Q: How does a minibinder grip a site made of exposed strand backbone, small nonpolar residues, and an arginine near an aspartate? The target is an OmpR/PhoB-type domain-containing protein from Pseudomonas.

Target sequence: MNSAIDHSPSESFMFDRWRLQSDGTLMHAGRVVHVPPKELCVLRLLLGSAGLVVSKDQLLGAVWPGTDAAEESLTRCIYVLRKLLKEDRDFITTVYGQGYRFDCAVVGPAVRTELSNSI

Starting binder, 93 residues: GPPPKILIKTETATVPPDSSLYVPMKFDTKNGEVSVRTKVTREDKDKDGKVKYKVTYKVENPEGVKVKVELVKSRLDKDDNSVVTLKVTVTEQ

Backbone model:
Amino acid sequence: MNSAIDHSPSESFMFDRWRLQSDGTLMHAGRVVHVPPKELCVLRLLLGSAGLVVSKDQLLGAVWPGTDAAEESLTRCIYVLRKLLKEDRDFITTVYGQGYRFDCAVVGPAVRTELSNSI
Amino acid sequence: GPPPKILIKTETATVPPDSSLYVPMKFDTKNGEVSVRTKVTREDKDKDGKVKYKVTYKVENPEGVKVKVELVKSRLDKDDNSVVTLKVTVTEQ
């Protein structure tokens, strides 16, 4: 079993028949689905901004801080997430020229921690 | 001039205690796709035991439209989850 994300405990989310627990465990119909660390970071950011476009630069800067990660790394993460989520519907929408949007109703905590604590 | 085109969508969803619900809705308008993300947060119950809700929203690509978001129905189910119905109206200007 892969470890949960190393940063501080974060928000839990529910969408459709899926649950992302605060420790990073992804559940579908009572079954654990393994999410690699970078993909998990991308998923959390998209869920935390569900319904809004998260830009490629925002995702690259948050998931690969302090590096000049190539857009192809993000594209690979999105591909893996789409494959892991295994639904007829596409939860993740590519907004060409801008970034990605999570297009599903999402239940999260009443108070969210944003990417930046100062805002 | 021609009458404004009105686009309406509703969605019913469940909001557990201590939770917020984020509901994206997309509308195909003459100026492209408009995305409305509604946030519903359960607040403390009032003195009569009725759950209060805070409803806010954000709009992407709002050019040429007016957006109205309403929480039109709410009830508590047997597990103390709120079942809410949202109505979003997008009017082309």
């Amino acid at each position: 079993m892969n470890s949960a994300i190393d940063h501080s405990p974060s928000e839990s989310f529910m969408f459709d028949r899926w649950r992302l627990q605060s420790d990073g465990t992804l559940m579908h119909a009572g079954r654990v689905v393994h999410v690699p660390p970078k993909e998990l970071c991308v998923l959390r950011l998209l869920l935390g901004s569900a319904g809004l476009v998260v830009s490629k630069d925002q995702l690259l800067g948050a998931v690969w801080p302090g590096t000049d990660a190539a857009e192809e790394s993000l594209t690979r993460c999105i591909y893996v997430l789409r494959k892991l989520l295994k639904e007829d519907r596409d939860f993740i929408t590519t907004v060409y020229g801008q970034g990605y949007r999570f297009d599903c109703a999402v239940v999260g905590p009443a108070v969210r921690t944003e990417l930046s604590n100062s805002i | 001039g021609p009458p404004p085109k009105i686009l309406i969508k509703t969605e019913t969803a469940t909001v557990p205690p201590d939770s917020s619900l984020y509901v994206p809705m997309k509308f195909d308008t003459k100026n492209g796709e408009v995305s409305v993300r509604t946030k519903v947060t359960r607040e403390d119950k009032d003195k009569d035991g009725k759950v209060k809700y805070k409803v806010t929203y954000k709009v992407e690509n709002p050019e040429g439209v007016k957006v109205k978001v309403e929480l039109v129905k709410s009830r508590l189910d047997k597990d103390d989850n709120s079942v809410v119905t949202l109505k979003v109206t997008v009017t082309e200007q």

A: It has to satisfy backbone hydrogen bonds, cover nonpolar surface and accommodate both charges. All structures and outcomes here are computed, not measured. Residues belong to the binder unless I assign them to the target.

Q: On binder strand 2, Val23 grazes target Ala105, and Pro24 rests against target Gly51, Asp103 and Cys104. On strand 3, Ser35 grazes target Arg101, while Glu60 salt-bridges it and hydrogen-bonds to target Val53's backbone. Should I expect V23S+P24E+S35N+E60M to boost binding?

A: No, expect a steep decline. No reliable bound structure emerges. Placing a carboxylate near target Asp103 may hurt, as may losing Glu60's polar contacts.

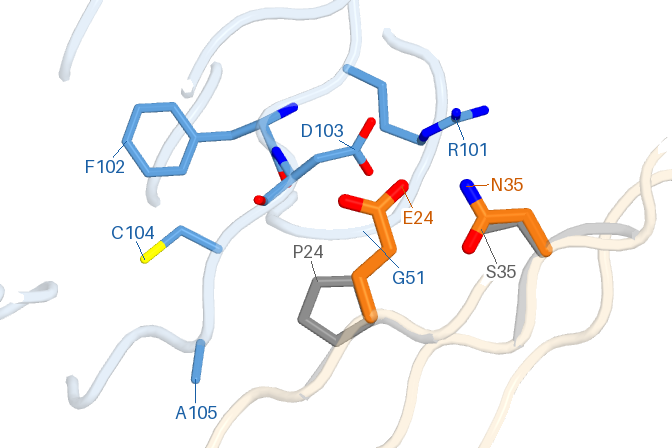
P24E+S35N is overlaid on the earlier pose, with old side chains gray, new ones orange, and target residues including Gly51, Arg101 and Asp103 blue. The close-ups each come from a single predicted structure, whose polar contacts are dashed; the text goes by what most predictions agree on, which may be fewer bonds.

Q: Leu21 brushes target residues 105–107, and Tyr22 pairs backbones with target Val106 and touches target Arg112. Lys26 and Glu33 salt-bridge target Asp103 and Arg101, respectively. Give me a call on L21F+Y22A+K26Y+E33H: keep, cut, or indifferent?

A: Cut; predicted binding worsens. Phe21 packs more closely, Ala22 retains only the backbone bond, and Tyr26 hydrogen-bonds to target Asp103. His33 has no steady partner. Losing both salt bridges may outweigh the added packing.

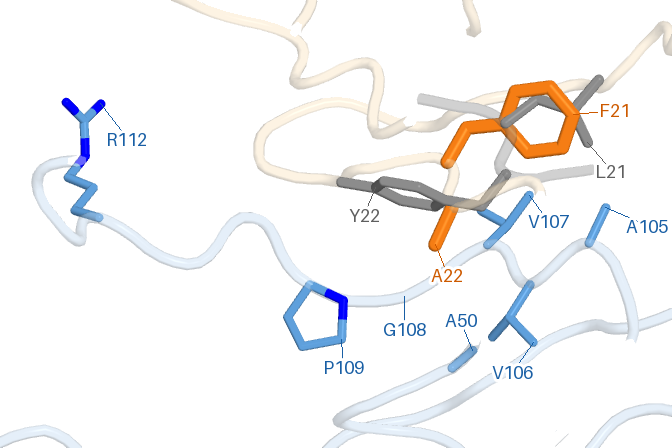
L21F+Y22A appears beside target Ala105, Val106, Val107 and Arg112.

Q: Arg37, on strand 3, bonds to target Ala50's backbone and lies against target Gly51 and Leu52. Tyr22 still pairs with target Val106. Report the expected binding outcome of Y22E+R37D relative to the best design so far.

A: Likely severely impaired, with no dependable pose. Aspartate probably suits this uncharged loop poorly, being short and unable to donate a side-chain hydrogen bond.

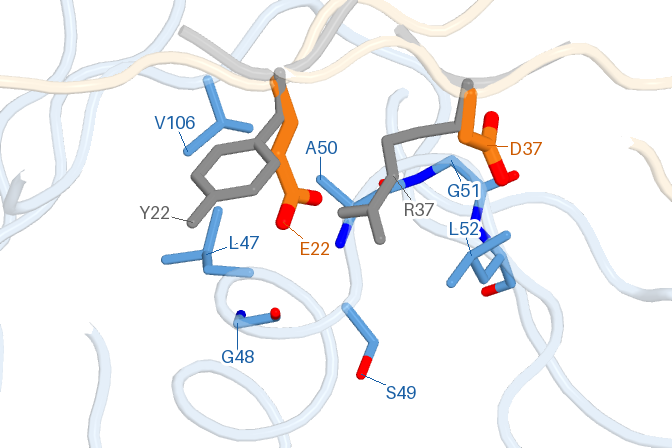
Y22E+R37D is overlaid on the earlier pose near target Ala50, Leu52 and Val106.

Q: Should I expect a boost from K26T+R37M, which replaces the lysine at target Asp103 and the arginine at the target's Ala50 loop?

A: No, expect essentially no change, so the starting design stays. Thr26 merely grazes target Arg101, and Met37 leans on target Gly51. New packing elsewhere, including Pro16 against target Met14, may offset the lost polar bonds.

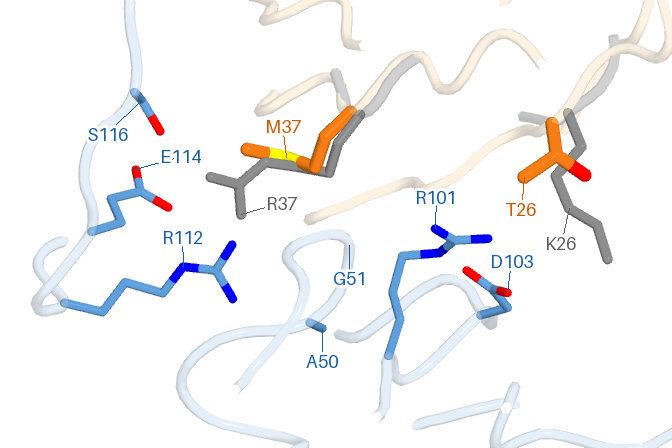
K26T+R37M is shown with target Ala50, Gly51, Arg101 and Asp103.

Q: Lys58, on strand 4, covers target Leu52, while Tyr22, Lys26 and Glu60 engage target Val106, Asp103 and Arg101. Keep, cut, or indifferent on Y22L+K26E+K58I+E60V?

A: Cut; predicted binding falls sharply, and the binder cannot be placed reliably. Glu26 might repel target Asp103, and valine cannot reproduce Glu60's polar bonds.

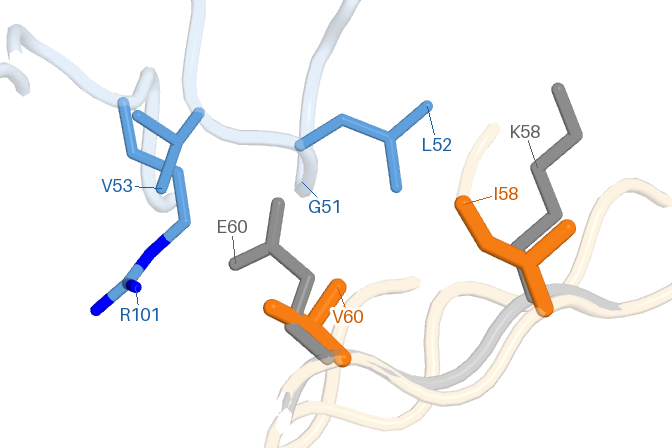
K58I+E60V is overlaid on the earlier pose beside target Leu52, Val53 and Arg101.

Q: Pro16, in a loop, sits against target Val107, and Lys58 against target Leu52. What is the expected outcome of P16V+K58R?

A: Binding is likely much impaired, with no trustworthy pose. Proline's rigidity may matter, but the contacts do not explain so large a loss.

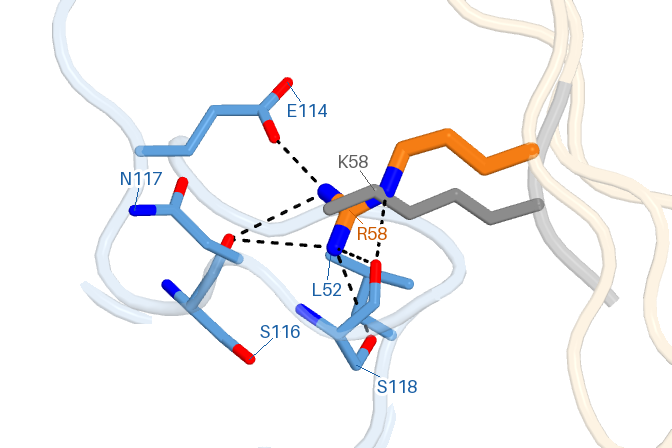
K58R is shown with target Leu52, Glu114 and Ser116.

Q: Glu11, on strand 1, and Leu21 both skim target Ala105, while Glu33 and Glu60 both salt-bridge target Arg101. Should I expect E11F+L21G+E33N+E60V to boost binding?

A: No, expect a large decline, without a convincing complex. Removing both acidic partners of target Arg101 is one possible cause, and glycine may also loosen strand 2.

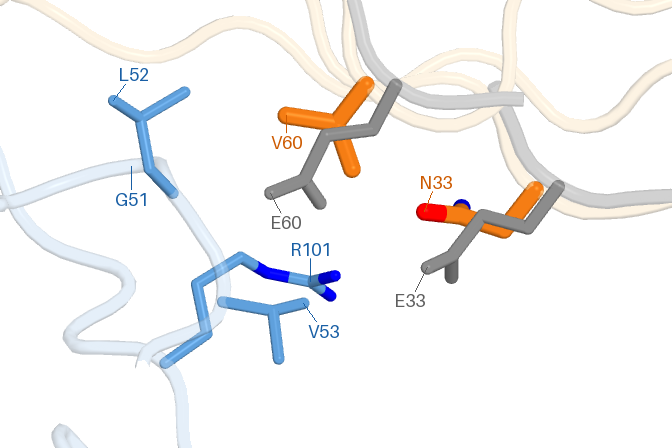
E33N+E60V is overlaid on the earlier pose near target Val53 and Arg101.

Q: Ser19 skims target residues 107–110. Ser20 pairs backbones with target Gly108 and bonds to target Ala110's backbone. Your call on S19T+S20H?

A: Cut; modelled binding worsens. Thr19 packs against target Val107. His20 keeps the pairing, bonds to target Pro109's backbone and rests on target Ala110. These contacts offer no clear reason for the decline.

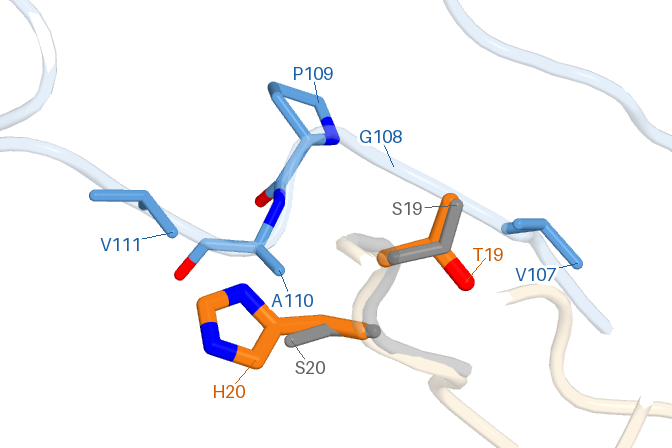
S19T+S20H appears along target Val107 through Val111.

Q: Lys26 bridges to target Asp103 but sits near the like charge of target Arg101. Glu60 engages that arginine and target Val53. Report the expected outcome of K26A+E60Q.

A: Binding is likely improved, making this the best design so far. Ala26 only grazes target Arg101. Gln60 keeps the backbone bond and packs against target Leu52 and Val53, though Arg37 loses its bond to target Ala50. Less repulsion and added packing may outweigh the lost salt bridges, but neither mutation is tested alone.

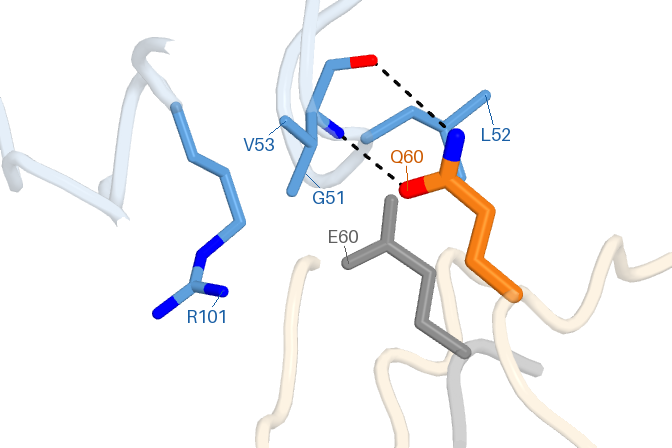
E60Q is shown with target Leu52, Val53 and Arg101.

Q: With those carried forward, Ser35 hydrogen-bonds to target Arg101 alongside Glu33's salt bridge. Leu21 still brushes the target strand, and loop residue Asn61 has no steady contact. Should I expect L21M+E33P+S35E+N61S to help binding?

A: No, expect a steep drop, with no credible bound arrangement. Proline removes Glu33's charge and, lacking a backbone NH, may disrupt strand 3.

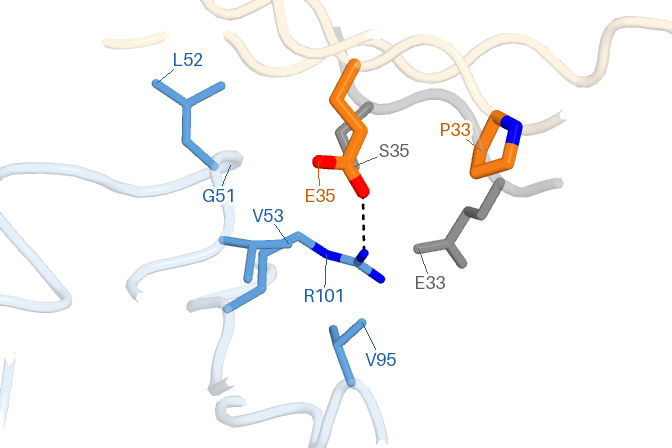
E33P+S35E is shown with target Gly51, Leu52 and Arg101.

Q: Arg37 covers target Gly51 and Leu52, and Gln60 holds target Leu52 and Val53. Glu11 skims target Ala105, and Asn61 is unengaged. Keep, cut, or indifferent on E11T+R37D+Q60E+N61H?

A: Cut; predicted binding is far worse. The pose shifts, leaving Thr11 and Asp37 with glancing contacts, and Glu60 and His61 with none that persist. Lys58 also leaves target Leu52. Since the starting design accommodates Glu60, suspicion falls more on Asp37, or on the two acids together.

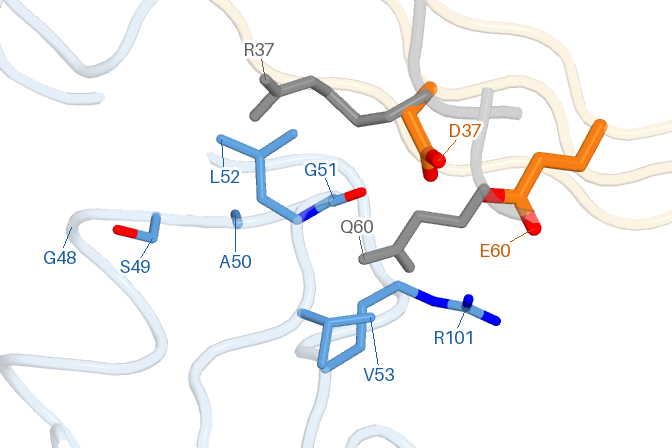
R37D+Q60E appears beside target Gly51, Leu52, Val53 and Arg101.

Q: Ser20 and Tyr22 pair backbones with target Gly108 and Val106, and Tyr22 also packs against that valine. What outcome is expected for S20G+Y22M?

A: Binding is likely comparable to the best design so far, which stays. Both pairings survive, although the tyrosine's packing and Asp18's backbone bond to target Ala110 disappear. This suggests that these positions contribute largely through their main chain.

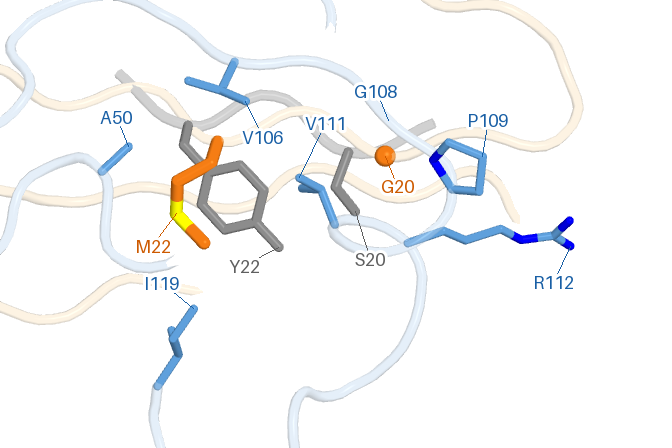
S20G+Y22M is shown with target Val106, Gly108 and Pro109.

Q: Arg37 lies on target Gly51 and Leu52 without a hydrogen bond, and loop residue Pro62 has no steady contact. Should I expect R37Q+P62D to boost binding?

A: Yes, a boost is likely, and both mutations carry forward. Gln37 bonds to target Ala50's backbone and packs against target Ala50 and Leu52. A neutral amide plausibly fits this loop well. Asp62 finds no target partner, though it could help indirectly.

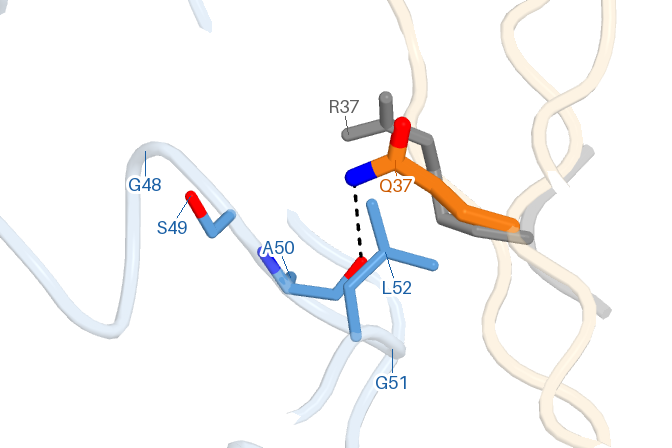
R37Q appears beside target Gly48 through Leu52.

Q: Ala26 grazes target Arg101, and Lys39 grazes target Val111. Val59 and Ser74, on strands 4 and 5, make no lasting contact. Your call on A26R+K39I+V59A+S74D?

A: Keep; predicted binding improves, giving a new best design so far. Arg26 salt-bridges target Asp103 and packs against target Arg101 despite their like charges, as flat guanidinium groups can. The other new residues lack steady contacts. Ser20 and Gln37 gain bonds to the backbones of target Val111 and Gly48, while Asp18 and Ser35 lose their hydrogen bonds. Arg26 is a plausible contributor, but its effect is not isolated.

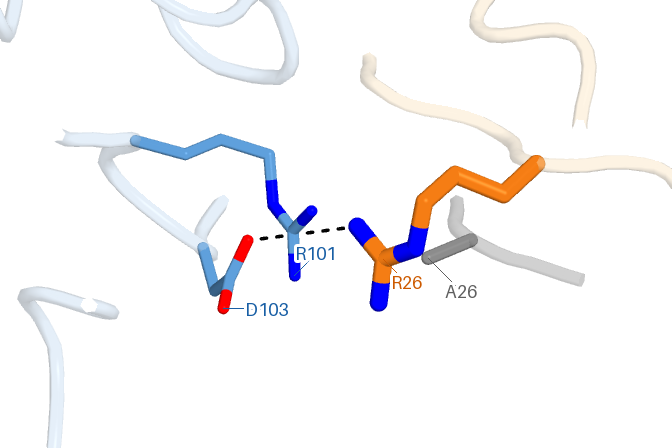
A26R is shown with target Arg101 and Asp103.

Q: Arg26 now contacts that charged pair, and Thr41, on strand 3, touches target Ala110. Report the expected outcome of R26F+T41K.

A: Binding is likely impaired, so the mutant is dropped. Phe26 packs against target Gly51, Arg101 and Asp103, and Lys41 still touches target Ala110. The salt bridge goes, as do the new bonds to target Val111 and Gly48. Aromatic packing apparently fails to compensate.

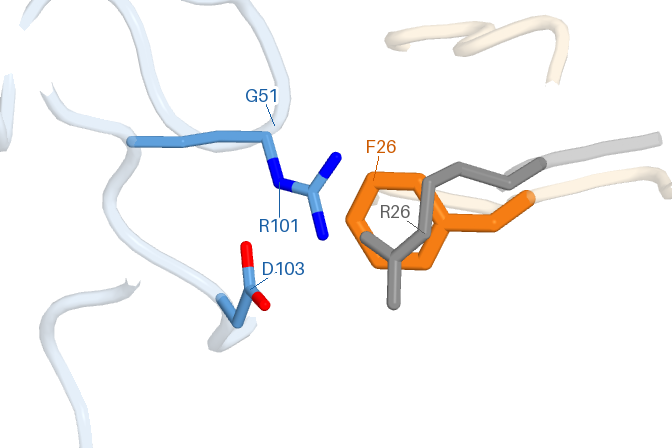
R26F is shown with target Gly51, Arg101 and Asp103.

Q: Thr14 and Leu21 brush target Val107. Ser20 bonds to target Gly108 and Val111, and Gln37 to target Gly48 and Ala50. Should I expect T14I+S20T+L21E+Q37S to boost binding?

A: No, expect a large decline, with the pose left uncertain. Glu21 would put charge beside nonpolar target residues, and Ser37 may be too short to reach the loop's backbone.

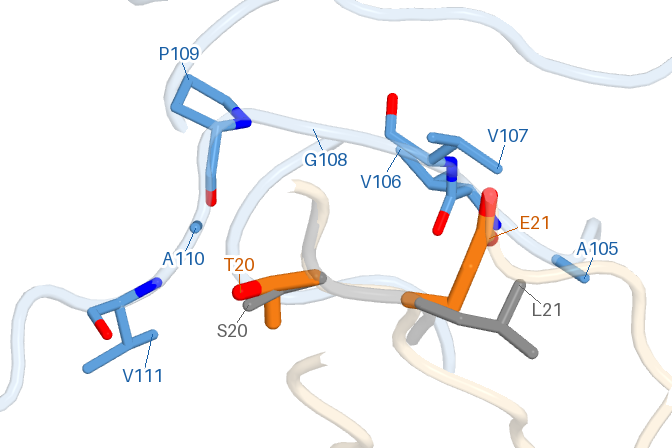
S20T+L21E is overlaid on the earlier pose along target Ala105 through Val111.

Q: Ser19 skims target Val107, Gly108 and Ala110, and Ser35 skims target Gly51 and Leu52. Gln37 holds the target's Ala50 loop, while Lys73, on strand 5, is unengaged. Keep, cut, or indifferent on S19A+S35T+Q37A+K73G?

A: Cut; computed binding worsens. Ala19 and Thr35 remain peripheral, and Gly73 has no steady contact. Ala37 still touches target Leu52 but loses glutamine's hydrogen bonds, which probably contributes. Arg26 also stops packing against target Arg101.

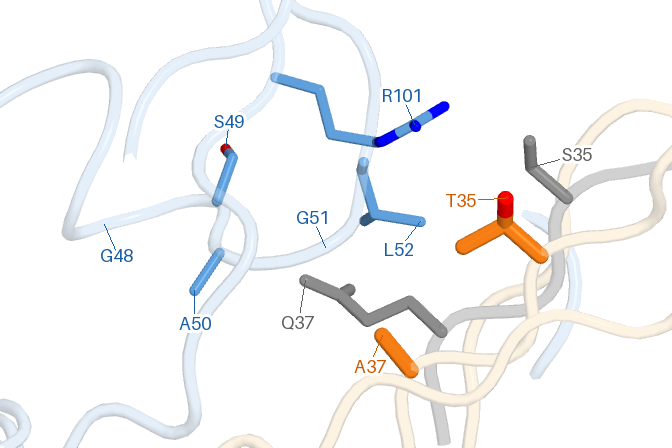
S35T+Q37A appears with target Gly48, Ala50, Leu52 and Arg101.

Q: Which design comes out best overall?

A: The one carrying K26R+R37Q+K39I+V59A+E60Q+P62D+S74D relative to the start. Its predicted binding is far better, and its interface is modelled with confidence.

Final sequence: GPPPKILIKTETATVPPDSSLYVPMRFDTKNGEVSVQTIVTREDKDKDGKVKYKVTYKAQNDEGVKVKVELVKDRLDKDDNSVVTLKVTVTEQ

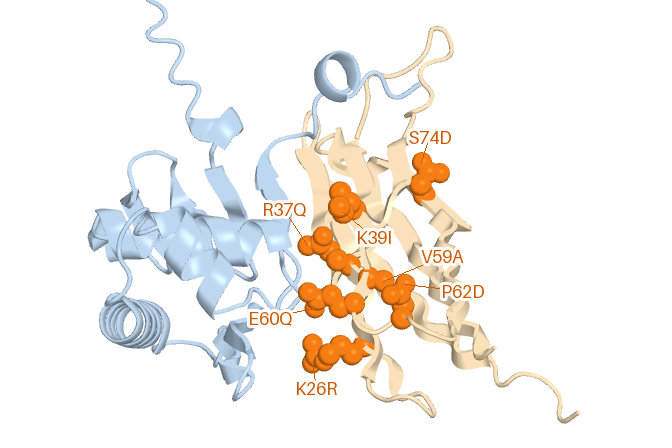
The whole final complex shows the target in pale blue and the binder in pale orange, with side chains that differ from the start as orange spheres.

Q: So what does this target want from a binder?

A: The predictions favor backbone pairing from binder positions 20 and 22 to target Gly108 and Val106. Serine and tyrosine serve there, with glycine and methionine tolerated together. Around them, Pro16 covers target Val107, Pro24 fits against target Gly51, Cys104 and Ala105, and Thr41 meets target Ala110.

They also favor glutamine at 37 and 60, long and neutral enough to hydrogen-bond to target backbone while joining Lys58 around target Leu52. Position 26 accepts small residues, but the best design uses arginine to reach target Asp103. Glu33 is worth retaining, since every mutant replacing it fares worse.

The predictions discourage acids at 21, 22, 24, 26 and 37, aromatics at 26, very short side chains at 37, and nonpolar replacements at 60. Every mutant combines several mutations, so each of these preferences remains an inference.